User: This site on a penicillinase repressor from the Bacteroidota/Chlorobiota group mixes oily phenylalanines and a methionine with charged and polar side chains. How can a nanobody cover the first kind without burying the second unpaired?

Target: MKFNQSEEQIMKYLWKLDTAYMKDLVEEFPNPKPAYTTVATMVTRMIKKGYIGFTQRGSVREYYPKIRKADYFSGQLKTMMKDFFNNSAAQFGSFFAKKTELSVDQLEELKRMIEEEIAEKRKET

Starting nanobody: QVQLVESGGGVVQAGGSLRLSCAASGSISSLAIMAWYRQAPGNVRRLVAAILSPSGTTNYEDSVRGRFTISRDNAENTVSLQMNSLKPEDTAIYYCNVVQFSRDAGLFQWSWGQGTQVTVSS

Expert: It begins with L31, I33, A50, L52 and V99 against the target's F84, F85, F95 and F96, while framework Y37 and CDR2's N59 hydrogen-bond to target D83. CDR3's L107, F108 and W110 lie along the target's helices. Numbering is sequential along each chain, not by an antibody scheme. All structures, and all verdicts on whether a swap helps binding, are computed rather than measured.

User: What happens with L52G in CDR2, plus R103P, L107R and F108Y in CDR3?

Expert: The variant is predicted to be strongly deleterious, and no reliable complex emerges. In the starting design, L52 touches target F85 and F95, R103 meets E101 and Q106, and L107 and F108 share F73. Removing a side chain, restricting the backbone and adding polarity near aromatic rings could each hurt, so blame cannot be assigned.

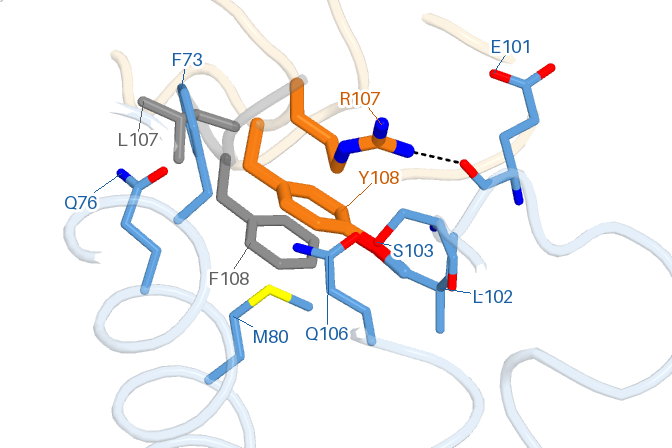
F108Y and L107R near target F73, Q76 and M80, with old side chains gray, new ones orange and target residues blue. Dashes in these pictures mark polar contacts in a single prediction; the description keeps to bonds found in a majority of the models.

User: And L52F, S53D and N59K in CDR2, with D104T in CDR3?

Expert: The predicted effect is neutral, so the starting design stays. F52 adds target F84 to leucine's contacts, and K59 keeps the hydrogen bond to D83's backbone while adding one to N86. Positions 53 and 104 make little or no contact either way. Extra contacts need not bring a net gain.

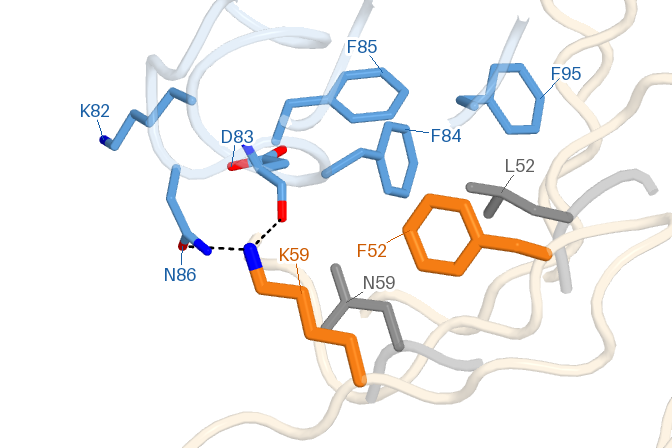
N59K and L52F beside target D83, F84, F85, N86 and F95.

User: What about G106I alone, in CDR3?

Expert: It is predicted to be neutral and is not kept. Glycine only grazes target Q106, whereas isoleucine rests against E8, W15 and Y72. Losing glycine's backbone freedom may offset the added packing.

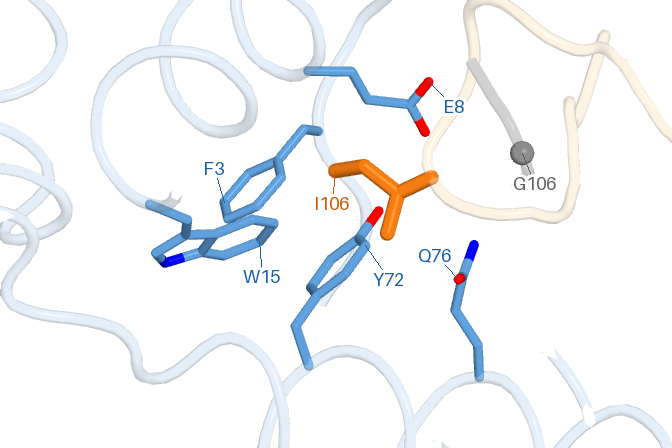
G106I near target E8, W15 and Y72, with the old binder laid onto the new pose.

User: How does I33P in CDR1 fare?

Expert: This swap is predicted to be beneficial, giving the best design so far. Proline keeps target F84 and F95 but lets go of F85. Elsewhere, binder L52 shifts from F95 to F84, G106 gains a backbone hydrogen bond to target Q106, and L31 and Y37 each lose an aromatic contact. These mixed changes do not clearly explain the gain, though proline may steady the loop.

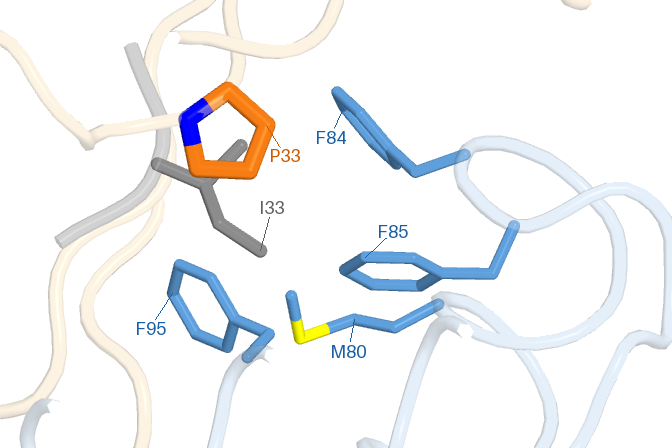
I33P among target M80, F84, F85 and F95.

User: With P33 in place, what does F101W do in CDR3?

Expert: It is predicted to be beneficial and is carried forward. Phenylalanine here touches only target L102. Tryptophan also reaches F73 and E101, and hydrogen-bonds to E101. Its larger ring and NH donor plausibly suit a spot where oily and acidic groups meet, although binder F108 loses some packing.

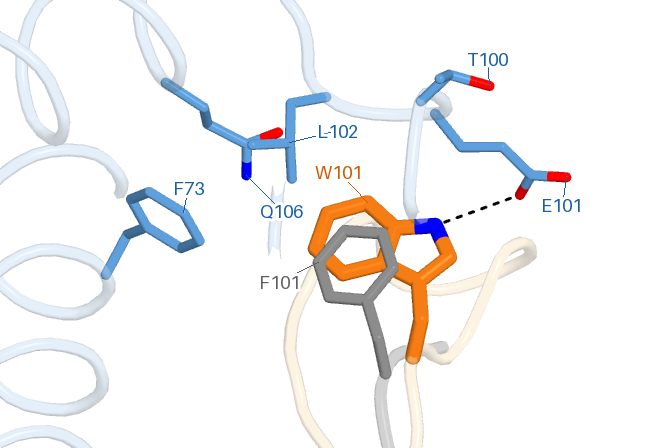
F101W beside target F73, E101 and L102.

User: Suppose T58V in CDR2 comes with W101F, G106L and F108E.

Expert: That combination is predicted to be severely deleterious, leaving no trustworthy pose. T58 hardly meets the target, but the other swaps undo the tryptophan gain, enlarge a glycine bonded to target Q106, and put a charge where F108 sits among F73, M80, F95 and F96. Burying glutamate there looks costly, but it is not tested alone.

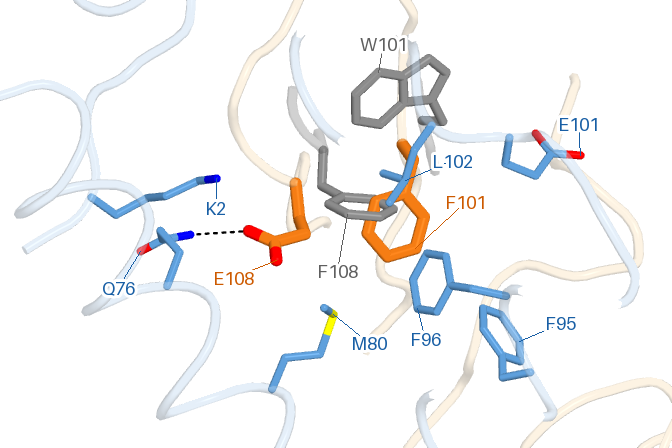
F108E and W101F near target M80, F95, F96, E101 and L102.

User: What comes of Q109W, also in CDR3?

Expert: The swap is predicted to be deleterious, so glutamine stays. Q109 hydrogen-bonds to target K12. Tryptophan instead leans on Q5 and E8, and binder L107 loses K12 too. Ring contact with polar residues seems a poor trade for engaging that lysine.

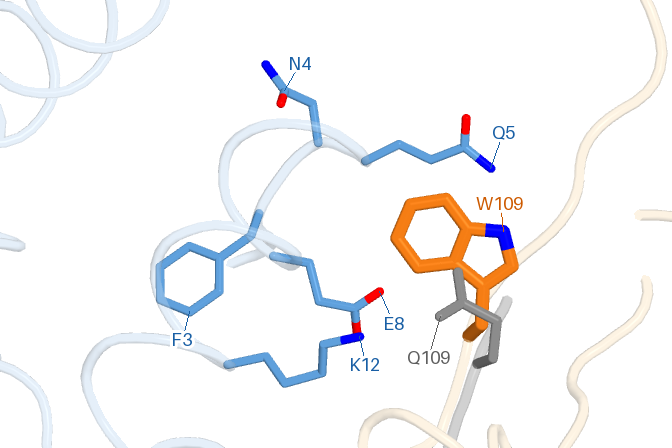
Q109W near target Q5, E8 and K12.

User: And M34V in CDR1 and T57Q in CDR2, together with L107V and F108T?

Expert: A large deleterious effect is predicted, with no dependable binding geometry. M34 and T57 only brush the target. L107, however, touches target K12, W15, K69, Y72, F73 and Q76, and F108 fills the neighbouring aromatic patch. Shortening both probably leaves gaps, though the four swaps cannot be separated.

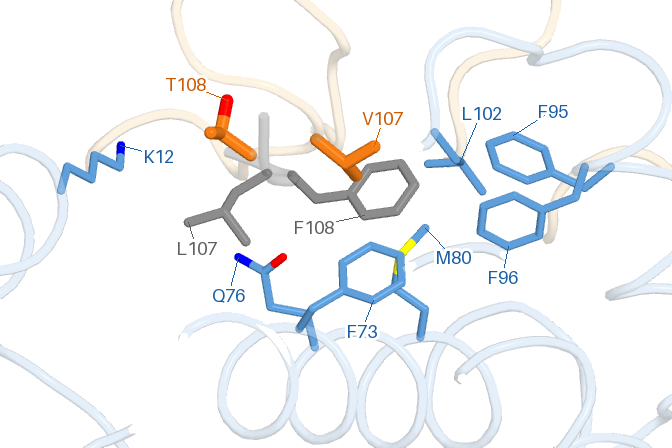
L107V and F108T near target K12, F73, M80 and F96, with the variant laid onto the earlier design's pose.

User: What does V99E do in CDR3?

Expert: By itself it is predicted to be strongly deleterious, and the complex cannot be placed with confidence. Valine nestles against target M80 and F84. A carboxylate there would probably shed water without finding a charged partner.

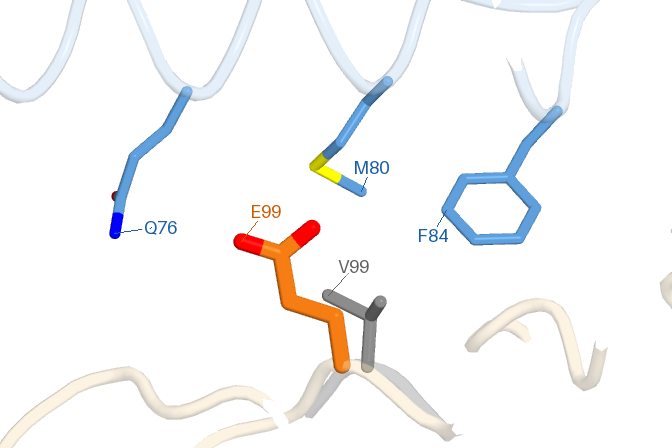
V99E near target M80 and F84, with the variant laid onto the earlier design's pose.

User: How about P33I, A50G, A105D and W110F, spread over all three loops?

Expert: Together they are predicted to be beneficial, and all four enter the best design so far. I33 touches target F84, F85 and F96, while G50 gives up alanine's contact with F84. D105 keeps the backbone hydrogen bond to target K69 and adds a salt bridge with K12. F110 holds Q76 and M80 but releases T79. The salt bridge is an attractive explanation, yet no swap is isolated, so this does not show that isoleucine beats proline.

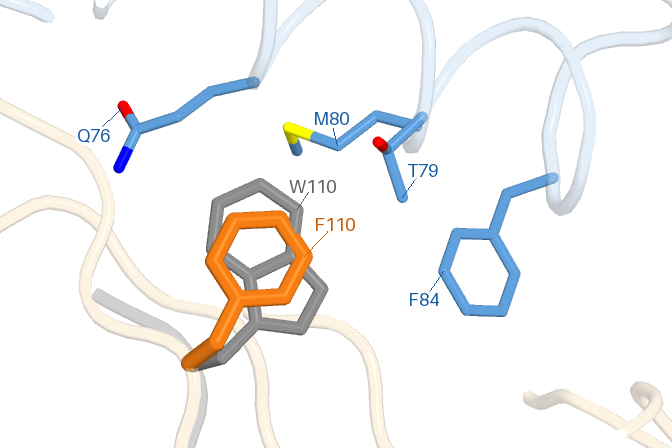
W110F beside target Q76, T79, M80 and F84.

User: On that design, what about A35V in CDR1?

Expert: The prediction is strongly deleterious. Both residues touch target F84, but with valine, binder I33 loses F96, and W101 and F108 lose T100. Two extra methyl groups may crowd F84 and displace the surrounding fit.

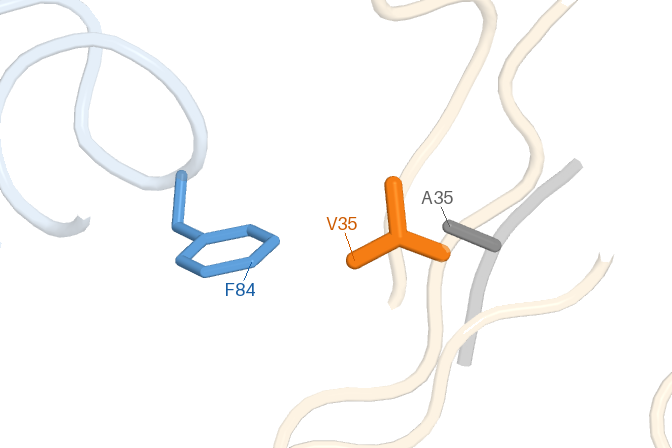
A35V against target F84.

User: And V99L?

Expert: It too is predicted to be deleterious by a wide margin. Leucine touches target M80 as valine does. Binder I33 moves from F96 to F95, F108 loses F92, and W101 loses T100 while regaining its hydrogen bond to E101. Taken with V99E, this suggests that the position needs a compact side chain as well as a nonpolar one.

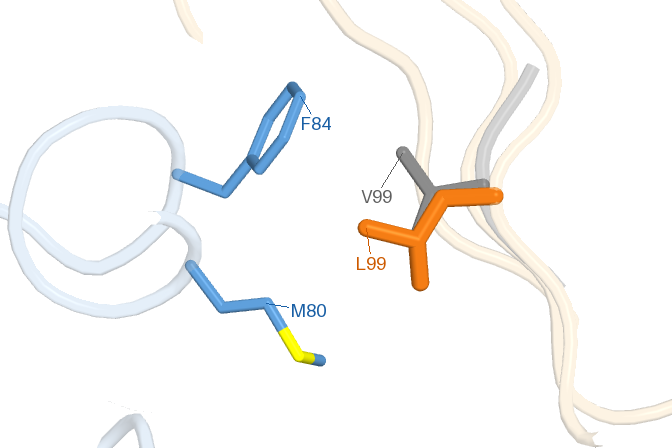
V99L beside target M80 and F84.

User: What does I33L change?

Expert: The predicted outcome is deleterious, so I33 stays. Leucine keeps target F84 and F85 and exchanges F96 for M80 and F95. Binder L52 and V99 gain F84, but Y37 and L47 lose it, and L31 loses F96. The two isomers branch differently, which may change how the target's rings settle.

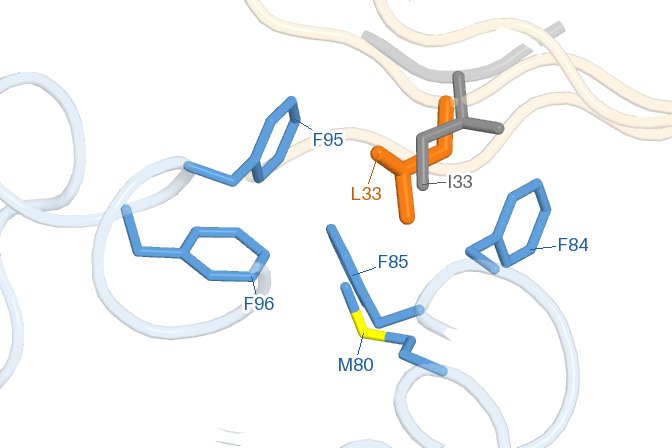
I33L among target M80, F84, F85, F95 and F96.

User: Consider L31Y and I33V in CDR1, with W101L and D105N in CDR3.

Expert: This variant is predicted to be heavily deleterious. Y31 hydrogen-bonds to the backbone of target K99 but leaves F95 and F96. V33 retains only F84, L101 only L102, and neutral N105 cannot form the K12 salt bridge. Any of these losses could contribute.

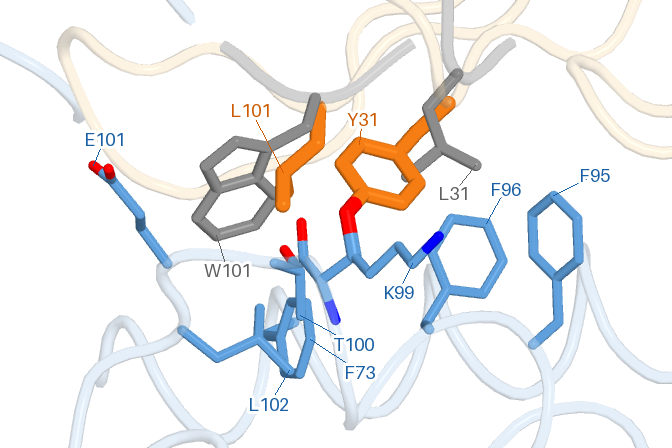
L31Y and W101L near target F95, F96, K99, E101 and L102.

User: And L31F, W101Y, D105T and F110W?

Expert: They are predicted to be deleterious as a set and are not kept. F31 holds target F95 and F96, trading K99 for T100. Y101 loses T100 but hydrogen-bonds to Q106, and W110 adds K2 and T79. T105 forfeits the K12 salt bridge, and binder Y37 packs less against D83. The new contacts apparently fail to cover the losses, though individual effects are unresolved.

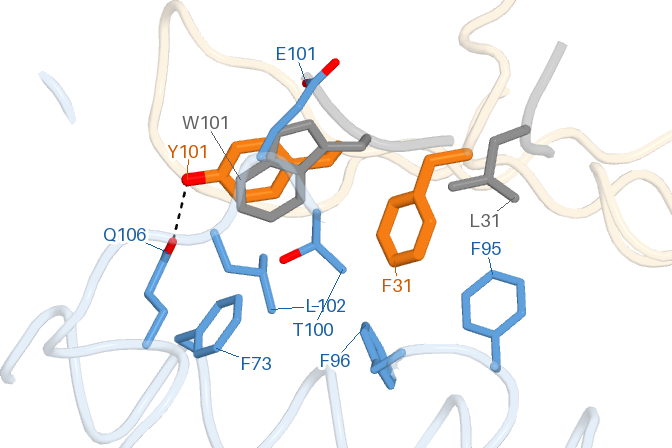
W101Y and L31F near target F95, F96, T100, E101 and Q106.

User: Which design is best overall?

Expert: The one carrying A50G, F101W, A105D and W110F, with position 33 back at isoleucine. It is predicted to bind far better than the starting design, with a confidently modelled interface.

Final nanobody: QVQLVESGGGVVQAGGSLRLSCAASGSISSLAIMAWYRQAPGNVRRLVAGILSPSGTTNYEDSVRGRFTISRDNAENTVSLQMNSLKPEDTAIYYCNVVQWSRDDGLFQFSWGQGTQVTVSS

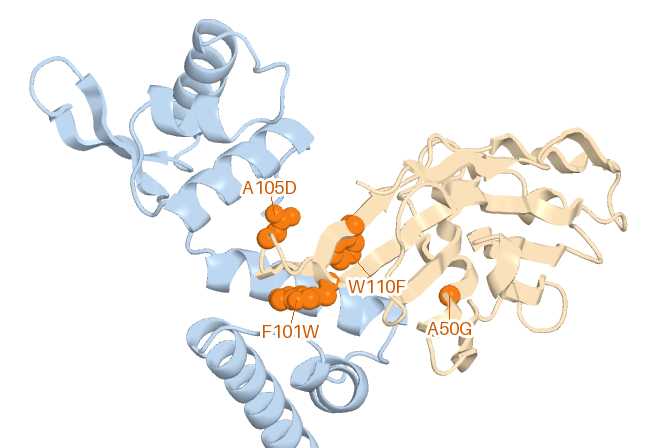
The final complex, with the target pale blue, the binder pale orange and side chains that differ from the start as orange spheres.

User: So what does this target want from a binder?

Expert: The predictions favor closely fitted nonpolar side chains over target M80, F84, F85, F95 and F96. That means a small A35, a compact V99, and isoleucine or proline rather than leucine at 33, flanked by L31 and L52. L107 and F108 make broad contacts around target F73 and appear worth keeping, although neither is changed alone. Tryptophan is favored at 101, beside target E101 and L102.

Around that core, the favored design pairs polar groups: binder Y37 and N59 with target D83, R103 with E101, and D105 with K12. Glutamine is also preferred to tryptophan at 109. The predictions argue against charge in the oily core, extra bulk at 35 or 99, and exchanging a polar partner for contact area alone.